Redesigning a nanobody against a methylamine utilization protein

The target was a methylamine utilization protein from Rhodospirillales, possibly a single domain of it: MRKAIALLTMGLITVGSTVWACSIVVEQRNRSFLQKEISIKIGDKVIFVNSDDYGHNVYSETDGSSFDIGLQEPGERLSVVFDTPGTVEVKCRIHPRMQLTVEVVE

The starting binder was this nanobody (VHH): EVQLVESGGGLVQPGGSLRLSCAASGYTSSILKTGWYRQAPGKGREFVAAIQSGIEPSYADSVKGRFTISRDNSKNTVYLQMNSLRAEDTAVYYCAALLPGSTAYDYWGQGTQVTVSS

Computed backbone of the complex, before any changes:
Amino acid sequence: MRKAIALLTMGLITVGSTVWACSIVVEQRNRSFLQKEISIKIGDKVIFVNSDDYGHNVYSETDGSSFDIGLQEPGERLSVVFDTPGTVEVKCRIHPRMQLTVEVVE
Amino acid sequence: EVQLVESGGGLVQPGGSLRLSCAASGYTSSILKTGWYRQAPGKGREFVAAIQSGIEPSYADSVKGRFTISRDNSKNTVYLQMNSLRAEDTAVYYCAALLPGSTAYDYWGQGTQVTVSS
């Protein structure tokens, strides 16, 4: 299983510390998330891309991290910010075997 | 129950602009996502753009940079600003509303005709 290796751009500020949020792309293809597991920091954005020619969805019912981007059309790119540390189980309502684990770290 | 009414369609020359409106009424607080679709004669319905609270708007590749979707919650209205119009944008434009948990849009408007012709 390949973990997603994100190129993270991080800015560190010496006064009034500021943490820069980063973006990672997760592609959906062949009724699968291409990554099975990713690790991101609090506040990072995950951009979900439907690379199939039929509809998908991205949602989670994990307590404290629930969300639903609704119907995701072919080619549609939709982003979700993960603000709560922990393990978030991400799924597709249309294709129940599609799963992604998002580890959100401090 | 949600009702959607589109307006703002018309005849425009290539390179011109139009702004479409999708006015929602009824139980509008239930809407998760609002989308614009279009259908040209003899073709299937095509995704154009969608907007959802807390998520950046999405666009079909064919309209990116030319069309902008926006929302005015005080008026329960979603707009589609269409710039740099081309002949291939000619279609009936529909707005649609998606409820939470749905895998297909639950409500559709009647459509508004956009014709781009010189």

The site centered on a target loop running from D68 to E73 and the strand carrying E76 and L78, with R93 and I94 on another loop. The nanobody met it with its binding loops, CDR1, CDR2 and CDR3, and with framework residues Y37 and F47. Numbering is sequential along each chain and follows no antibody scheme.

All structures and outcomes here were predicted by computer, and none came from an experiment. At each step, a script made one or more swaps in the working design, meaning the best nanobody so far.

1. T28V/A104E/Y105F was expected to help, and it became the working design. In CDR3, F105 lay against target L71 as the tyrosine had, while E104 gave up alanine's faint touch on that leucine. Position 28 in CDR1 had no lasting contact either way, and binder K33 lost its salt bridge to target E76. A ring without a hydroxyl may suit the nonpolar leucine, but the swaps came together and share the credit.

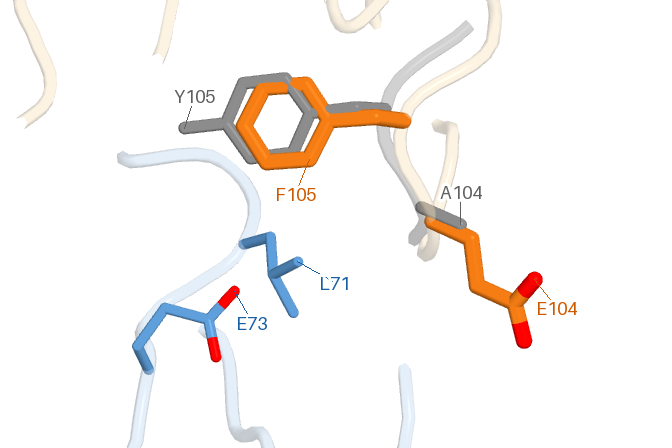
Y105F and A104E beside target L71 and E73, with old side chains in gray, new ones in orange and target residues in blue. Dashes in these pictures mark polar contacts in a single prediction; the description keeps to bonds found in a majority of the models.

2. With G101S/F105Y, predicted binding was weaker. In CDR3, G101 had only grazed target D68 and R93, whereas serine rested against R93. The ring at 105 stayed on target L71, binder K33 regained its bridge to target E76, and binder S58 reached target L78. These added contacts do not explain the decline, and the swaps were dropped.

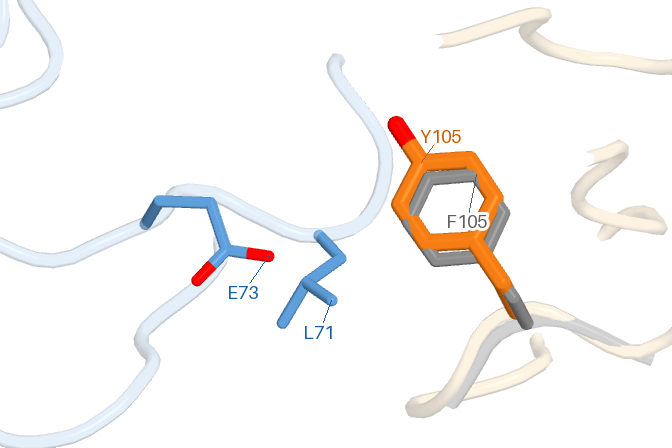
F105Y beside target L71 and E73.

3. L32K was computed to be strongly unfavorable. This CDR1 leucine had lightly brushed target D68 and G70, and with lysine no reliable bound arrangement emerged. A positive charge near an aspartate looks attractive, but leucine's shape may have mattered more, perhaps in supporting its own loop.

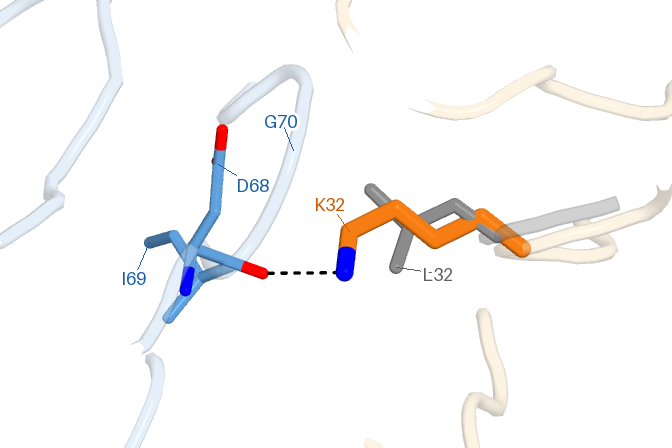
L32K near target D68, I69 and G70.

4. T103L was expected to hurt a great deal. Both side chains at this CDR3 position leaned on target R93 and I94. Elsewhere, binder E56 met target S79 and binder S58 met target L78, while binder K64 came close to target R77. Repulsion between those positive charges could have contributed, as could the loss of a polar group at 103.

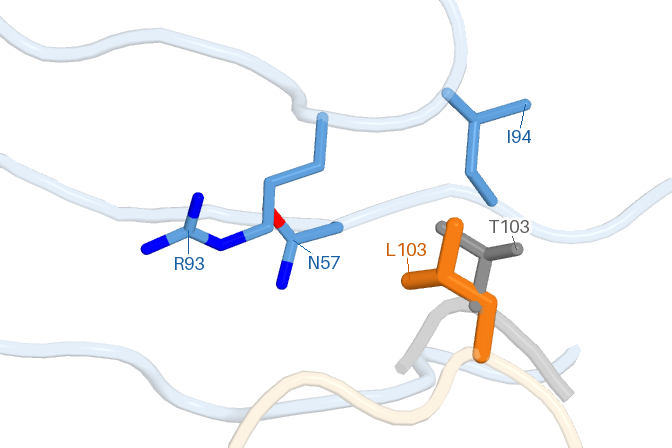
T103L with target N57, R93 and I94.

5. P100K/T103K gave stronger predicted binding, and both swaps were carried forward. Position 100 in CDR3 had no regular partner before or after. K103 kept threonine's contacts with target R93 and I94, and binder L32 settled against target D68. Lysine can lay its carbon chain along a surface while its charged tip reaches water, which may explain its tolerance of a nearby arginine. Removing the proline might also have relaxed the loop.

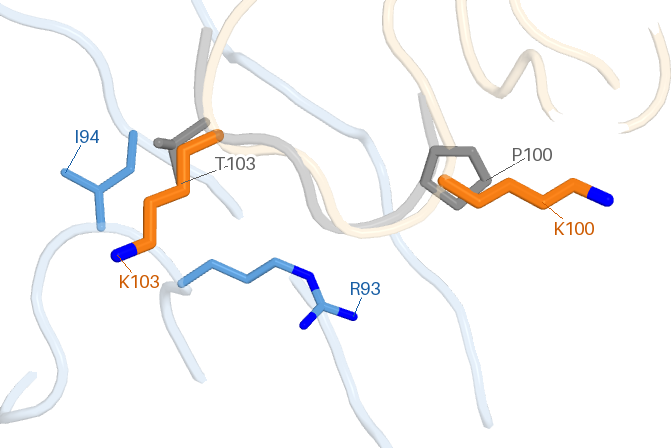
T103K and P100K with target R93 and I94.

6. A50I/I55D/F105H made predicted binding much weaker. In CDR2, A50 had skimmed target E76 and I55 had rested on target I69, while F105 in CDR3 covered target L71. The variant could not be placed with confidence. Putting polar groups against nonpolar partners is a plausible cause, though extra bulk at 50 is another.

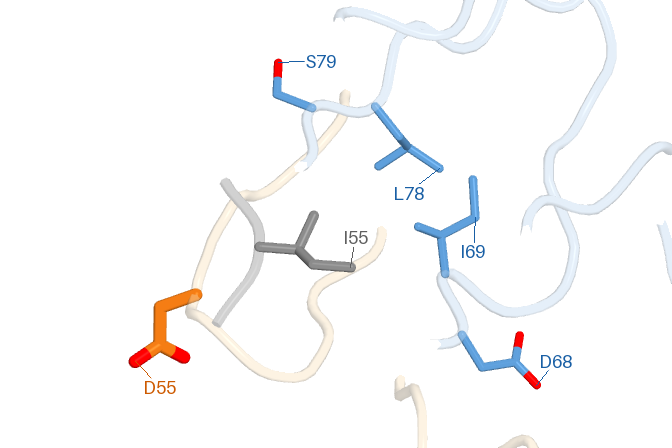
I55D overlaid on the earlier design's pose, near target D68, I69, L78 and S79.

7. L98I/K103T was computed to be highly unfavorable. Isoleucine at 98 in CDR3 kept leucine's contacts with target G70 and L71. Threonine at 103 kept target R93 and I94 and added N57, so the contacts offer little explanation. Both new side chains branch close to the backbone, which might have constrained the loop.

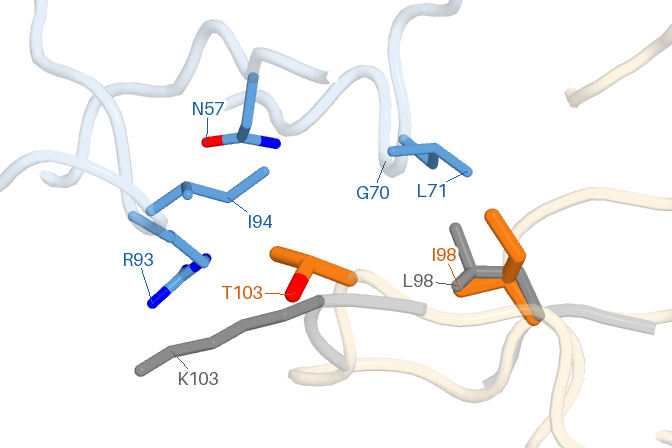
K103T and L98I among target N57, G70, L71, R93 and I94.

8. L32I/S58G/G101P was expected to hurt badly. Beforehand, L32 had lain on target D68, S58 in CDR2 had hydrogen-bonded to target E76, and G101 had just reached target D68 and R93. Afterward, the modelled complex was too uncertain to read. Glycine lacks serine's hydroxyl and proline restricts the backbone, so there were several possible causes.

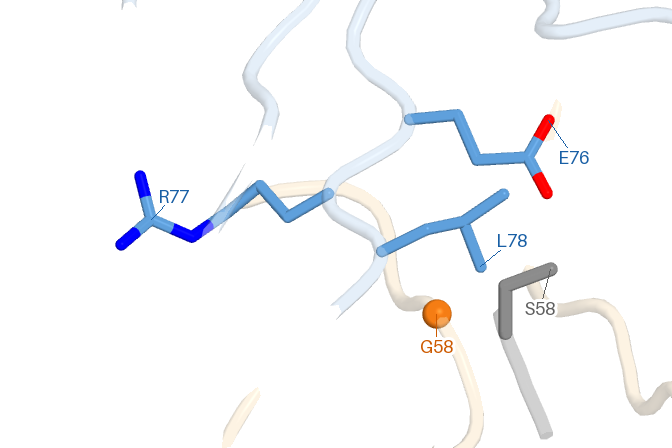
S58G beside target E76, R77 and L78.

9. For L32A, predicted binding was far weaker. Alanine removed most of the side chain that had met target D68, and the nanobody no longer had a dependable position on the target. Because this swap came alone, it suggests that leucine's bulk mattered, either at the interface or within CDR1.

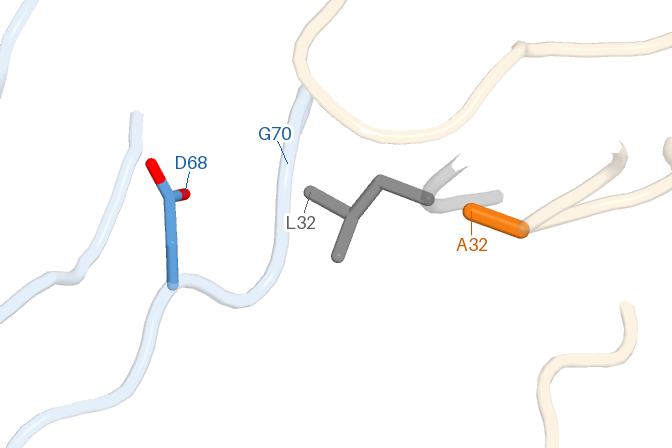
L32A near target D68 and G70.

10. A50V/G101N/E104P was computed to be very unfavorable. The original residues made only glancing contacts: A50 with target E76, G101 with target D68 and R93, and E104 with target L71. Even so, the variant yielded no trustworthy complex. Crowding or a changed CDR3 shape seems more likely than the loss of such light touches.

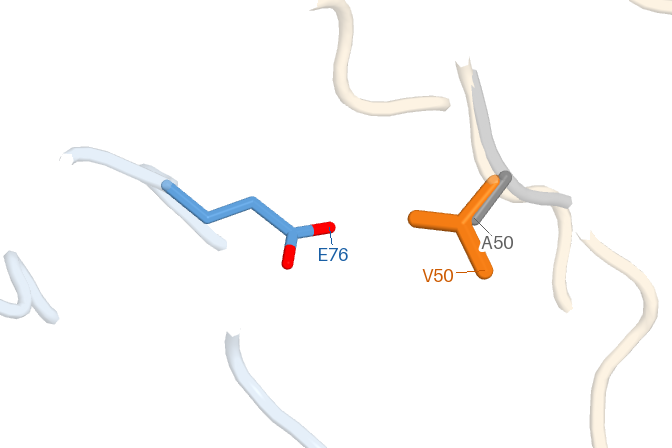
A50V superimposed on the earlier design's pose, beside target E76.

11. K33D/E56D sharply weakened predicted binding. K33 in CDR1 had donated hydrogen bonds to the backbone of target I69 and L71, and E56 in CDR2 had formed a salt bridge with target K45. The variant's placement was uncertain. Aspartate cannot donate those bonds and would bring negative charge toward target E76, although the shorter acid at 56 may also have played a part.

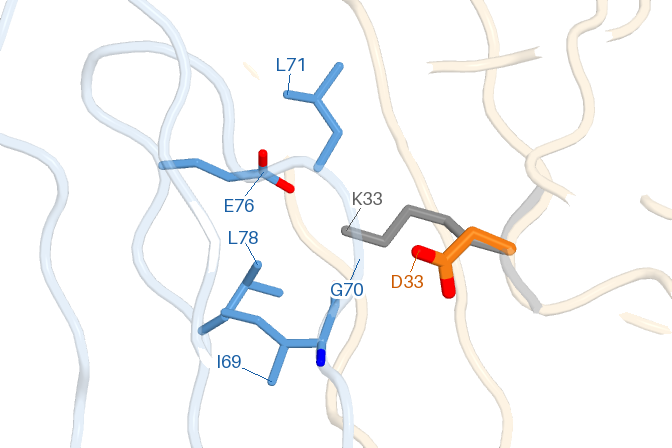
K33D set on the earlier design's pose, with target I69, G70, L71, E76 and L78.

12. A50N/S58H/L98A was expected to hurt severely. A50 had sat at the edge of target E76, S58 had hydrogen-bonded to it, and L98 had covered target G70 and L71. No convincing binding mode remained. Larger residues may have crowded the glutamate while alanine left a gap over the target loop.

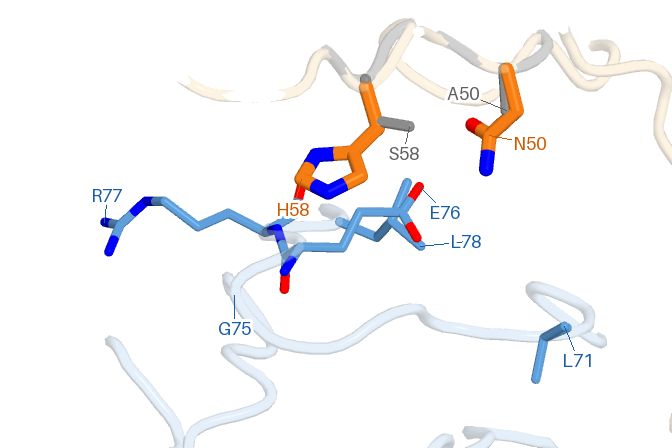
S58H and A50N overlaid on the earlier design's pose, near target L71, G75, E76, R77 and L78.

13. G101N alone was computed to be strongly unfavorable. Where glycine had hardly met target D68 and R93, asparagine pressed against R93 and hydrogen-bonded to it. The new contacts do not account for the result. Glycine permits backbone shapes that are costly for other residues, and CDR3 may have needed that freedom, an idea consistent with the serine and proline variants.

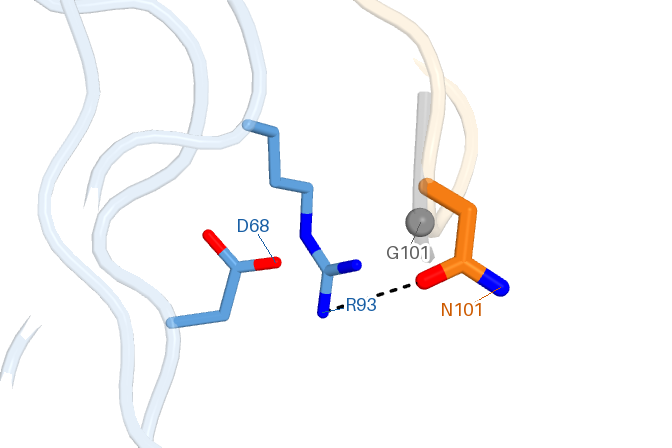
G101N with target D68 and R93.

14. After E56Y/L98M, predicted binding was much weaker. E56 had paired with target K45 and L98 had rested on target G70 and L71, but the variant's contacts could not be assigned reliably. Tyrosine removed the charge needed for the salt bridge, and methionine replaced a branched side chain with a more flexible one. Either could have been responsible.

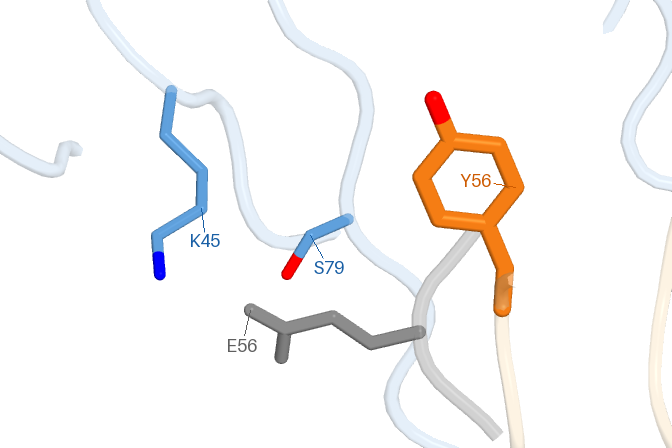
E56Y placed on the earlier design's pose, near target K45 and S79.

15. L32I/S58R was expected to hurt greatly. L32 had contacted target D68 and S58 had bonded to target E76, and without them the binding geometry was unresolved. Arginine can pair with glutamate, but it may have been too long for a space that fitted serine. As in step 8, the accompanying L32I prevents a verdict on position 58 alone.

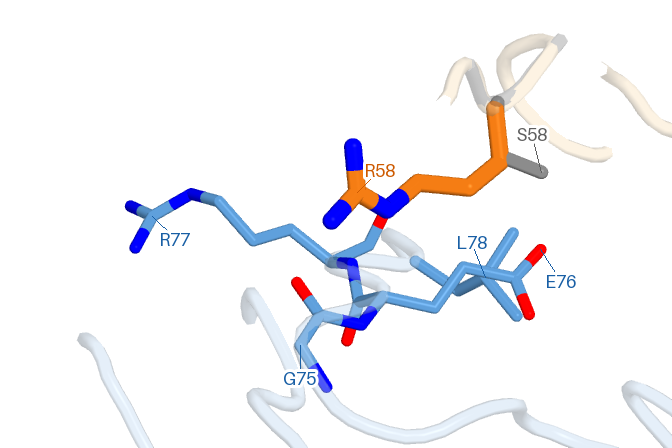
S58R superimposed on the earlier design's pose, with target G75, E76, R77 and L78.

16. L98Q was computed to be favorable and joined the working design. Glutamine preserved leucine's packing against target G70 and L71 and added a hydrogen bond to the backbone of L71. Binder S58 also gained contact with target L78. The gain probably came from filling a similar space while offering the target backbone a polar partner, which the isoleucine, alanine and methionine side chains could not do.

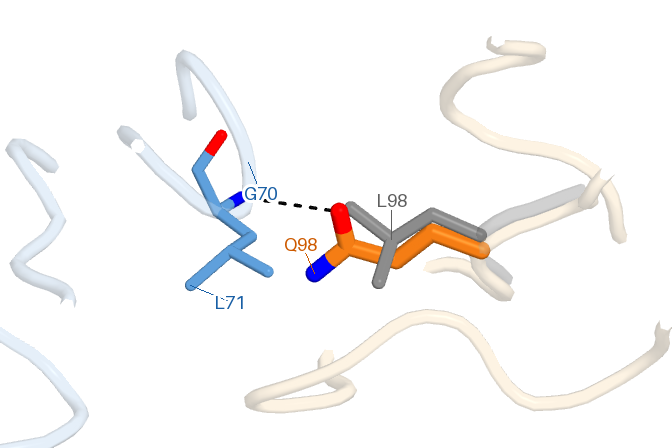
L98Q against target G70 and L71.

17. L32Y/I55L left predicted binding far weaker. L32 had lain against target D68 and I55 against target I69, and the variant had no well-defined position. Tyrosine added considerable bulk, while leucine at 55 kept the nonpolar character but moved the branch point. Their effects could not be separated.

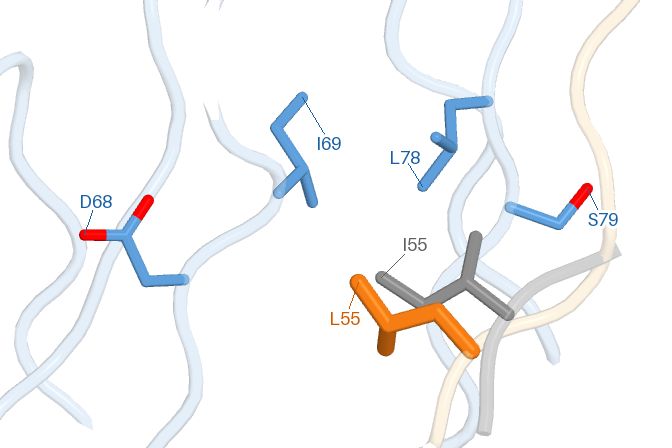
I55L near target D68, I69, L78 and S79.

18. L32F was expected to hurt by a wide margin. Phenylalanine kept the contact with target D68 and extended onto I69 and G70. Meanwhile, binder Q98 lost its packing against target L71, and binder K103 lost target I94. The larger ring appears to have won local contact at the expense of CDR3's fit.

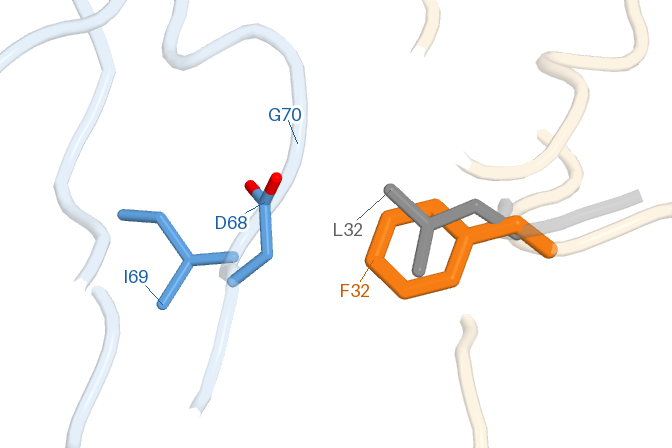
L32F beside target D68, I69 and G70.

19. K33R/F105Y was computed to be unfavorable and was not kept. In the working design, K33 hydrogen-bonded to the backbone of target I69 and L71 and again had its salt bridge to target E76. Arginine kept the bridge and touched target L78 but lost the backbone bonds, suggesting that charge alone was not enough. Y105 stayed on target L71 and may have shared in the cost, since F105Y also appeared in step 2.

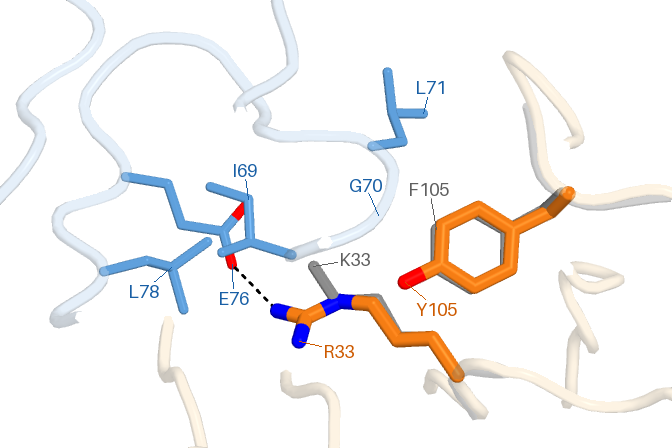
K33R and F105Y with target I69, G70, L71, E76 and L78.

The best design was the one from step 16, carrying T28V/L98Q/P100K/T103K/A104E/Y105F. Its predicted binding was much stronger than the starting nanobody's, and its interface was modelled with confidence.

Its sequence was: EVQLVESGGGLVQPGGSLRLSCAASGYVSSILKTGWYRQAPGKGREFVAAIQSGIEPSYADSVKGRFTISRDNSKNTVYLQMNSLRAEDTAVYYCAAQLKGSKEFDYWGQGTQVTVSS

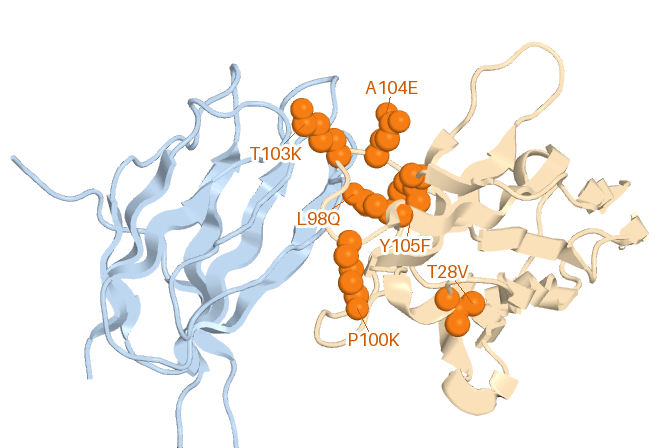
The final complex, with the target in pale blue, the binder in pale orange and side chains that differ from the start as orange spheres.

Against this target, the predictions favor a binder that hydrogen-bonds to the backbone of the loop from D68 to L71. Binder K33, Q52 and Q98 did that job, with the clearest evidence for glutamine at 98. Around those bonds, they favor nonpolar packing from binder I55 on target I69 and F105 on target L71. Binder K103 covered target R93 and I94, although its benefit was never separated from that of P100K. A small polar S58 engaged target E76, while the binder's aromatic Y37 and F47 covered target E73. Those aromatics and Q52 were never varied.

The predictions also favor keeping leucine at binder position 32 and glycine at 101, and avoiding leucine at 103, all supported by single swaps. Combined swaps argue more tentatively against enlarging binder A50 or S58, replacing K33, or putting polar residues at 55 and 105. Extra contacts alone were a poor guide, and the most useful pattern was to add a hydrogen bond to the target backbone while preserving the packing already there.